# A nanobody against a nucleotidyltransferase domain

This site on a bacterial polymerase beta nucleotidyltransferase domain-containing protein poses a mixed chemical problem. A loop presents nonpolar side chains alongside polar backbone groups, with acidic residues nearby, so a binder must cover greasy surface without stranding polar atoms. All structures and binding outcomes here are computed, not measured.

Target sequence: MSLENRYKKILLDIINKKIPNCKVYLFGSRARQDHKSGSDFDLAIEAEKEISLLDILAIQNEIEETNIPVFVDIVDLKTASDLLKEEVKNEGILWQN

Starting nanobody: EVQLLESGGGEVQPGGSLRLSCAASGFTISDSKMSWYRQAPGKQREWVSVIYPDGDTMYAESVKGRFTISRDNAKNTLYLQMSSLRAEDTAVYYCVRMARYGGGSPRGRGGYWGQGTLVTVKP

Modelled complex:
């Protein structure tokens, strides 16, 4: 299993504990495949309701305790800018439905 | 308050060496996942290396065998020893405390970052 696939599983496990029944999209340079090994993971979460800041911070704190060496940016797709929503729509890769 | 101050950058010939330092205050570096990042003009930031609280290290593939991350816990200082430098290593290098994002910015700078130190490898 590739290192990126291992990080994907870790990240989805963390997100699912806080936000059950959500879609998760990878976007940004890794989704476009123009990234370097040191590039961030950019993740957009789509849930039925707006995700609280407290839940975002809890997810980020848990990610910090992993051995993932790069930053992981977490975005609530429901409250994202129109530009970001369009980026995810056009280039995003569905990690979880 | 968390502060990170990088130093040691400069101009160097290909194949040369530099040692970057990062003096940290406001926290204990041995309790944190500490990283070096770099950003070349017109490119996205790129992770270079990390040292974990237990002392384990990881490196980006592009720098393995050439760069060494280390720390001096008594001086609360992070280091990056760079050798066999190439033109592609030209960038501003940042010392980073890998920490949760403050506030709710969805696409912002995570962690605590220094101001950076410029490394220029002449072609």
């Amino acid at each position: 299993m590739s290192l990126e696939n291992r990080y994907k599983k870790i990240l989805l496990d963390i997100i699912n504990k806080k936000i059950p029944n959500c879609k998760v999209y990878l976007f940004g340079s890794r989704a476009r495949q123009d990234h370097k090994s040191g590039s961030d993971f950019d993740l957009a979460i789509e849930a039925e309701k707006e995700i609280s800041l407290l839940d975002i911070l809890a997810i980020q704190n848990e990610i910090e305790e992993t051995n993932i060496p790069v930053f992981v940016d977490i975005v609530d797709l429901k409250t994202a800018s129109d530009l970001l929503k369009e980026e995810v729509k056009n280039e995003g890769i569905l990690w979880q439905n | 308050e968390v502060q990170l101050l990088e130093s040691g950058g400069g101009e160097v010939q290909p194949g040369g060496s530099l040692r970057l330092s990062c003096a940290a205050s406001g926290f204990t570096i041995s309790d944190s996942k500490m990283s070096w990042y770099r950003q070349a003009p017109g490119k996205q930031r790129e992770w270079v290396s990390v040292i974990y609280p237990d002392g384990d290290t990881m490196y980006a593939e592009s720098v393995k065998g050439r760069f060494t991350i280390s720390r001096d816990n008594a001086k609360n200082t992070l280091y990056l020893q760079m050798s066999s430098l190439r033109a592609e290593d030209t960038a501003v290098y940042y010392c980073v405390r890998m920490a949760r994002y403050g506030g709710g910015s969805p696409r912002g700078r995570g962690g605590y970052w220094g101001q950076g130190t410029l490394v220029t490898v002449k072609p």

Numbering is sequential along each chain and follows no antibody scheme. Residues belong to the nanobody unless marked as the target's. Each candidate is built on, and compared with, the best design so far, called the current lead.

## The CDR loops

V50->I + A99->K gives a predicted gain in binding over the starting design. In CDR2, V50 only grazes target P69, whereas the larger isoleucine rests against it. In CDR3, lysine replaces a marginal alanine contact with a salt bridge to target E64. Either could outweigh the loss of framework W47's backbone hydrogen bond to target G38. Both changes are kept.

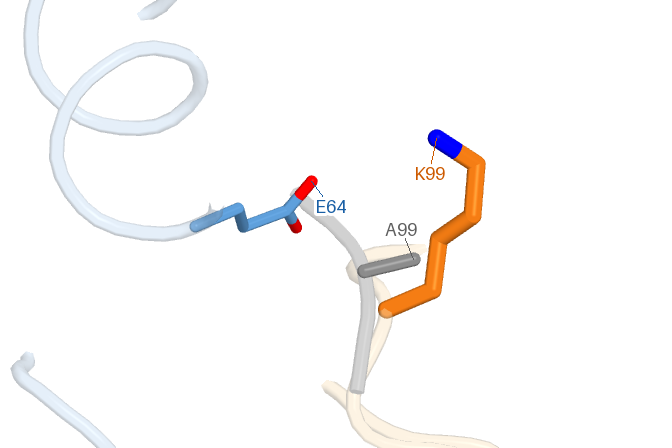
A99->K beside target E64, with the old side chain gray, the new one orange and target residues blue. Dashes in these pictures mark polar contacts in a single prediction; the text counts only contacts that most of the models share.

R100->T + G110->Y appears unfavorable to modelled binding. Threonine hydrogen-bonds to target Q60 and E64 but cannot reproduce arginine's salt bridge to target D73. Y110 adds contacts with target Q60, F71 and D73, which perhaps fail to repay the lost charge pair.

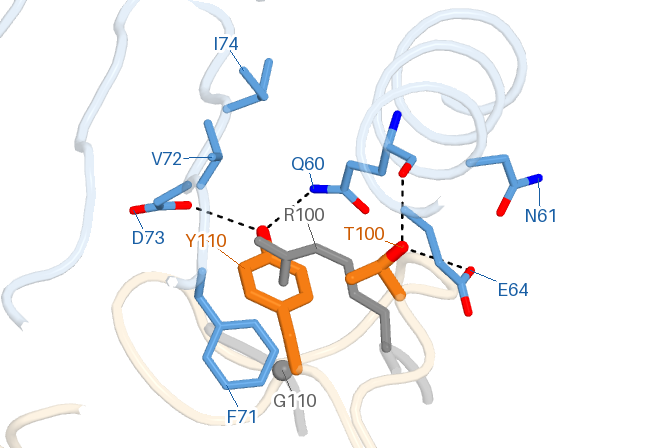
R100->T + G110->Y with target Q60, E64, F71 and D73.

For S35->P + R107->N, the computed verdict is strongly stabilizing for binding. S35 in CDR1 and R107 in CDR3 only brush target P69 and V75, respectively, and neither replacement makes a lasting contact. W47 gains a hydrogen bond to the backbone of target P69, while K33 loses one to that of target E64. These contacts do not explain so large a gain. This candidate becomes the current lead.

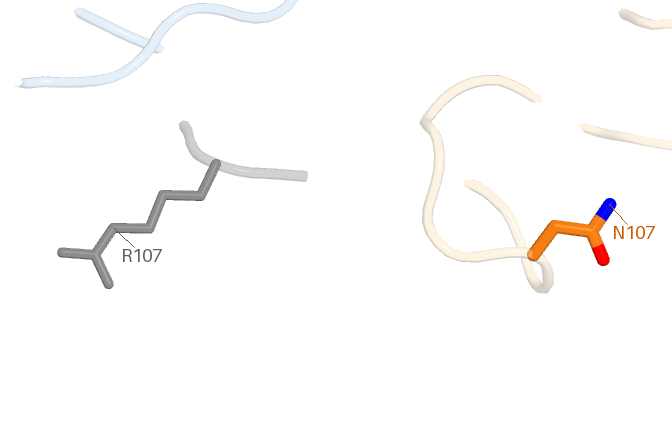
R107->N, with the old binder laid onto the new pose and no target residue near enough to draw.

K99->N + R109->L is expected to bind far less tightly than the current lead. Here K99 pairs with target E65 and R109 with target D40, and their neutral replacements hardly reach the target. The nanobody shifts, and although framework R45 takes over target D40, R100 loses its bridge to target D73.

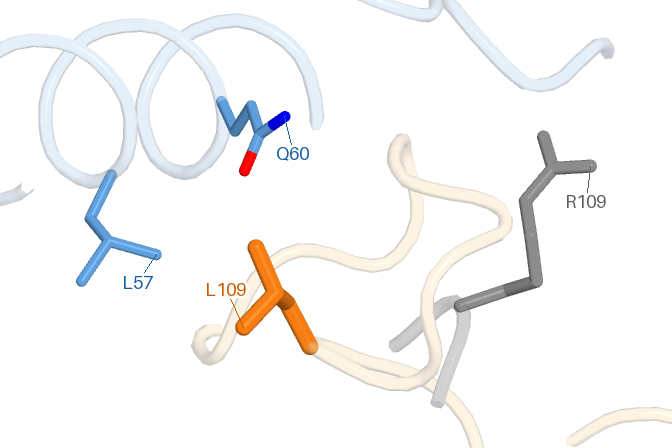
R109->L near target L57 and Q60, with the old binder laid onto the new pose.

## Around the target's proline loop

Given Y52->F + M58->E + M98->R, the nanobody is predicted to bind far worse. Phenylalanine still lies against target N67 but lacks the hydroxyl that bonds to its backbone. Glutamate gives up M58's nonpolar contact with target P69. At the base of CDR3, M98 covers target P69, V70 and F71; arginine keeps the F71 contact, pairs with target E64 and bonds to the backbone of target P69. The pose moves, and the cost cannot be assigned to one change.

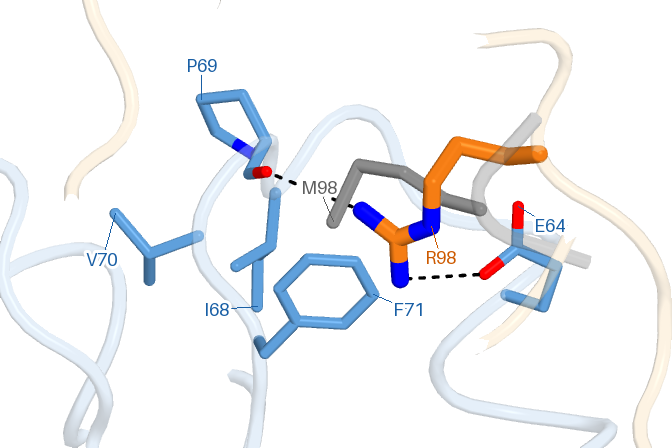
M98->R among target E64, P69, V70 and F71.

For K33->Y + M98->I + R100->T, the computed result is a large loss of binding. In the current lead, K33 of CDR1 bonds to the backbone of target T66 and I68, M98 covers the nonpolar loop, and R100 pairs with target E64 and D73. The candidate cannot be placed reliably, so its contacts are unknown.

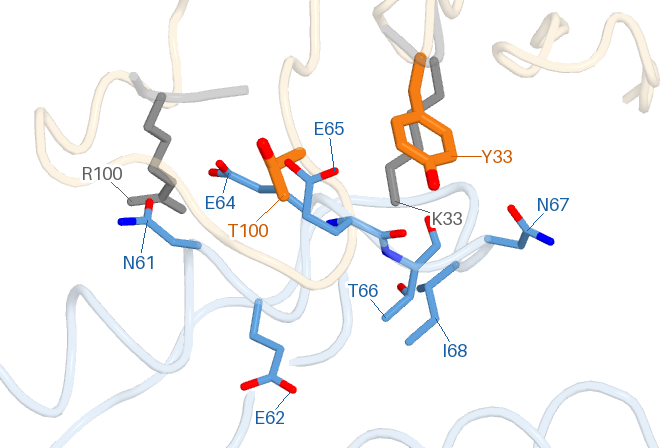
R100->T + K33->Y near target E64, T66 and I68, with the candidate laid onto the earlier pose.

Y52->N + R100->L looks highly unfavorable to predicted binding. The shorter asparagine touches target N67 without bonding to its backbone, although D54 gains a hydrogen bond to that residue. Leucine leans on target Q60 but offers no charge to target E64 and D73. Packing alone seems a poor substitute for these polar interactions.

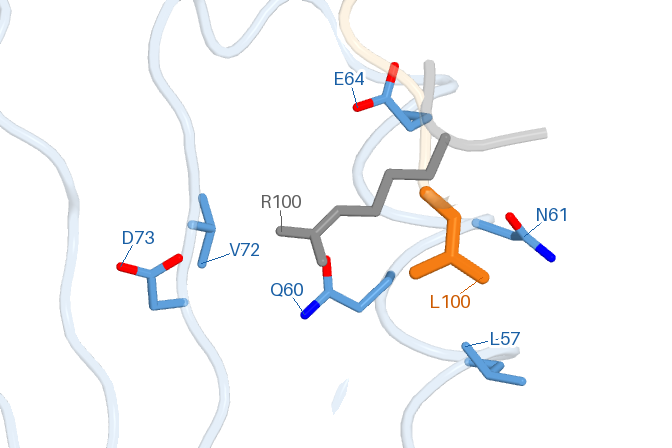
R100->L with target Q60, E64 and D73.

Y52->M + M58->E + G110->Y is modelled as strongly destabilizing for binding. Methionine also contacts target N67 without the backbone bond, and E58 again leaves target P69, to which W47 loses its hydrogen bond. Despite its bulk, Y110 only skims target F71, as glycine does.

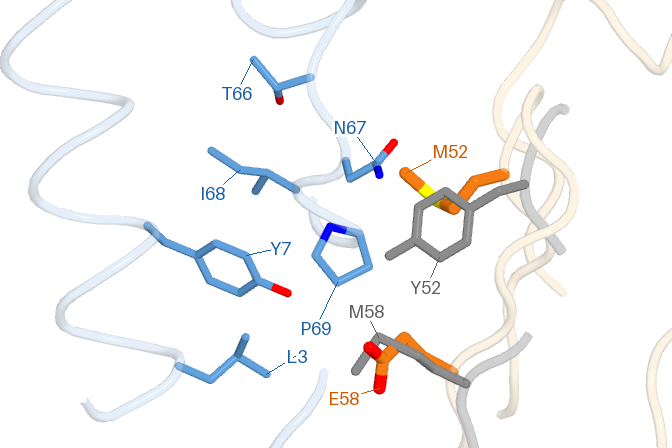
Y52->M + M58->E beside target N67 and P69.

## CDR3 and the acidic rim

R109->G + G110->Y is expected to bind less tightly than the current lead. This time Y110 settles against target F71 and D73, and K99 gains a bridge to target E64. Glycine, however, removes R109's pairing with target D40, which may be worth more.

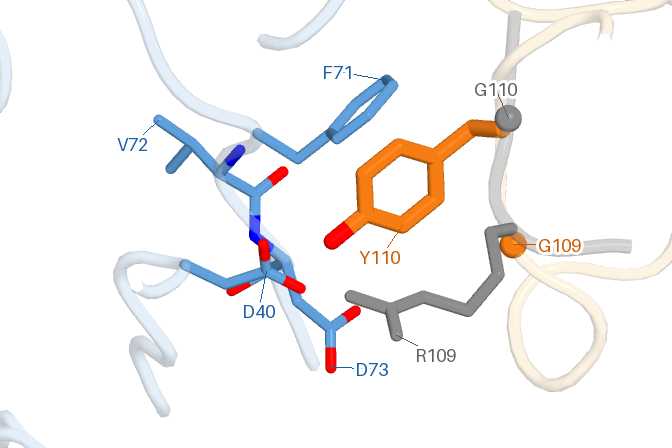
R109->G + G110->Y with target D40, F71 and D73.

With R109->Y + G111->R, predicted binding is far worse. Y109 exchanges the bridge to target D40 for contact with target L53 and L57. Where G111 scarcely meets target F71, arginine lies against it and pairs with target D73. R100 loses that same partner, so the new bridge may merely replace an existing one.

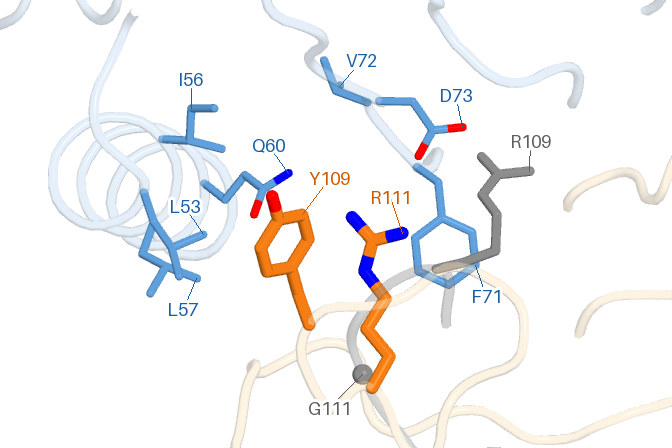
R109->Y + G111->R near target L53, L57, F71 and D73, with the old binder laid onto the new pose.

K33->R + R109->N also gives a large computed loss of binding. Arginine preserves K33's contact with target E64 and its bonds to the backbone of target T66 and I68. N109 surrenders target D40 to R45, and W47 loses its bond to target P69, though Y37 gains one to target F71. The contacts point toward position 109 without clearing position 33.

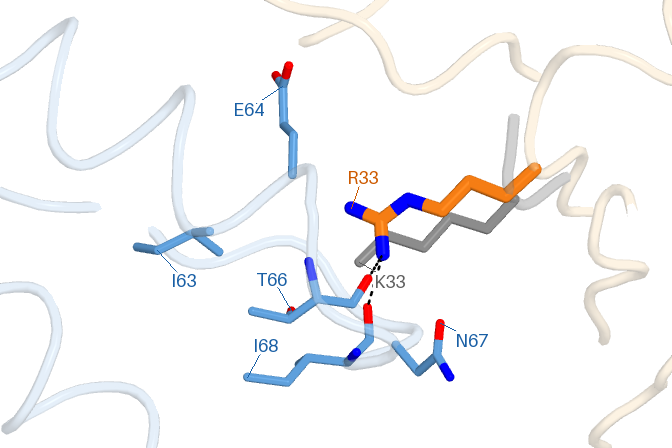
K33->R beside target E64, T66 and I68.

## The nonpolar patch and its edges

I50->F + R109->H + G110->V seems very unfavorable to modelled binding. No trustworthy pose emerges. Phenylalanine might crowd target P69 where isoleucine fits, and the mostly neutral histidine is an unlikely substitute in the bridge to target D40. Valine also restricts a flexible glycine position near target F71, but these explanations are conjecture.

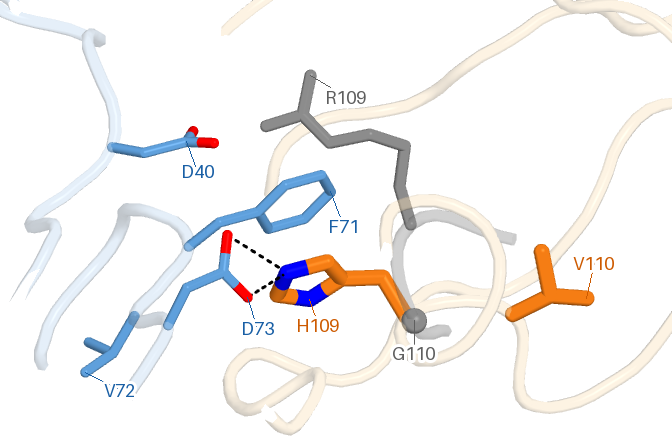
R109->H + G110->V with target D40, F71 and D73.

The predicted verdict on I50->V + Y52->F + M98->R is strongly destabilizing for binding. The changes shorten the side chain against target P69, remove the hydroxyl bonded to target N67 and bring charge to the nonpolar patch. The pose is too uncertain to show what replaces the old contacts.

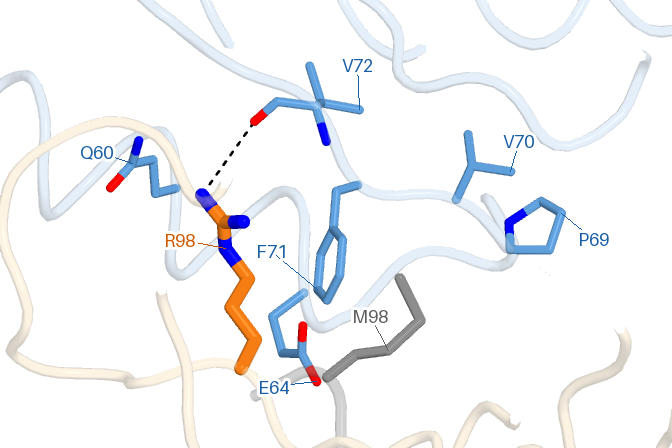
M98->R near target Q60, E64, P69 and F71.

I50->V + M98->Y is expected to bind less tightly than the current lead. Valine largely withdraws from target P69. Tyrosine contacts target E64 and F71 and bonds to the backbone of target P69, but forfeits methionine's packing against target P69 and V70. Polar gains at K33, Y37 and R45 apparently do not offset this thinner coverage and the loss of R100's bridge to target D73.

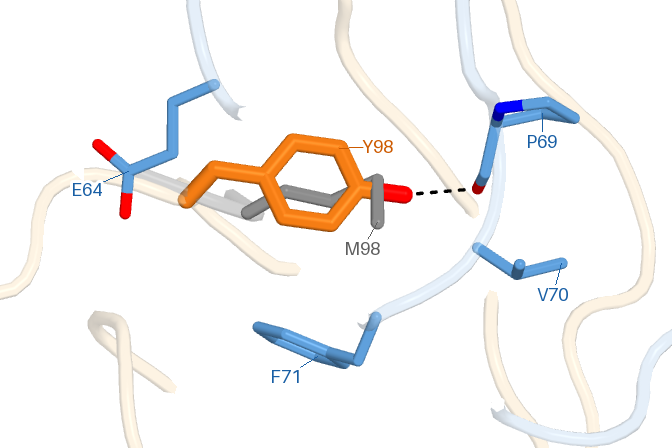
M98->Y among target E64, P69, V70 and F71.

Given P35->S + M98->R + K99->V, the nanobody is predicted to bind better. Neither residue at position 35 holds a steady contact, and valine gives up K99's bridge to target E65. R98 trades some of methionine's nonpolar coverage for a salt bridge to target E64 and a bond to the backbone of target P69, while staying against target F71. The pose shifts: K33 pairs with target E64 and R45 with target D40, while contacts from K33 to target I68, W47 to target P69 and V96 to target F71 weaken or vanish. Both earlier R98 candidates also carried Y52->F, so arginine's value plausibly depends on its companions. All three changes are kept.

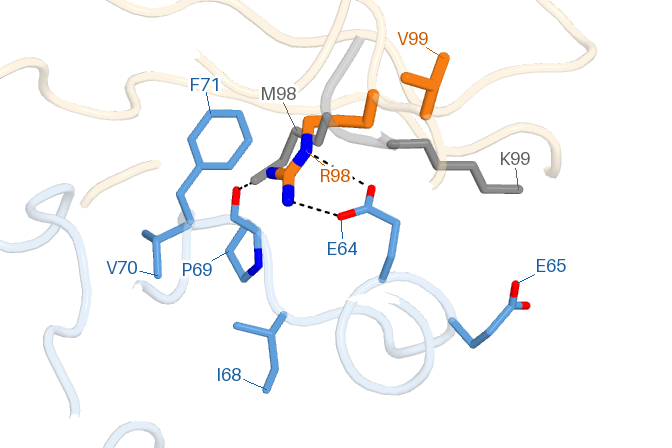
M98->R + K99->V with target E64, E65, P69 and F71.

For Y52->Q + R98->K, the computed result is a large loss of binding relative to the new lead. Glutamine loses the backbone bond and most contact with target N67. Lysine still pairs with target E64 and touches target V70 and F71, but drops the bond to target P69 that arginine's broader head group supplies. R45 also leaves target F71 and yields target D40 to R109.

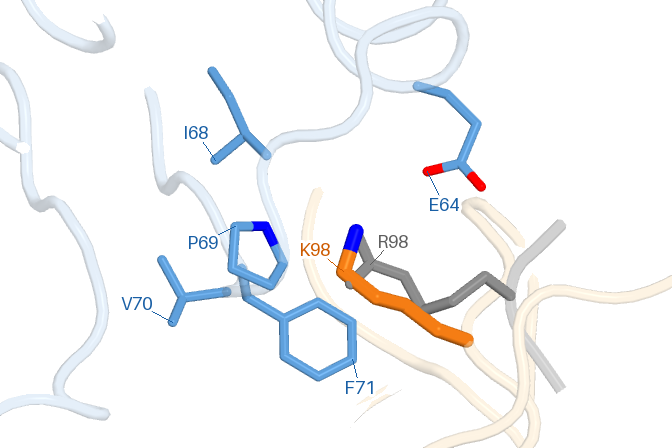
R98->K beside target E64, P69, V70 and F71.

## The interface as a whole

The best design is the P35->S + M98->R + K99->V candidate. It differs from the start by V50->I + M98->R + A99->V + R107->N and is predicted to bind far better, with a confidently modelled interface.

Final sequence: EVQLLESGGGEVQPGGSLRLSCAASGFTISDSKMSWYRQAPGKQREWVSIIYPDGDTMYAESVKGRFTISRDNAKNTLYLQMSSLRAEDTAVYYCVRRVRYGGGSPNGRGGYWGQGTLVTVKP

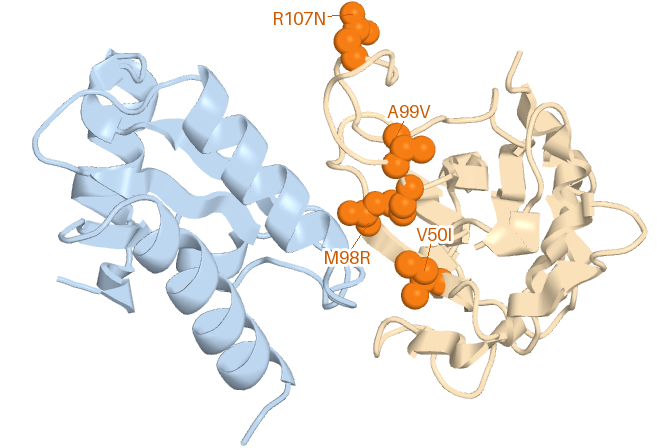
The final complex, with the target pale blue, the binder pale orange and side chains that differ from the start as orange spheres.

The predictions favor nonpolar cover for the target's loop: W47, I50 and M58 over target P69, and Y37 and W113 against target F71. They also favor hydrogen-bond donors for that loop's backbone, supplied by K33, the hydroxyl of Y52 and, in a suitable context, R98. Complementary charges surround this patch, with K33 and R98 at target E64, R100 at target E65, R45 at target D40 and E46 at target K36. Position 99 need not be charged.

The predictions disfavor candidates that replace Y52, remove arginine from position 100 or 109, put an acid at 58, or enlarge G110 or G111. Because every such change came with others, these cautions apply most firmly to the combinations examined.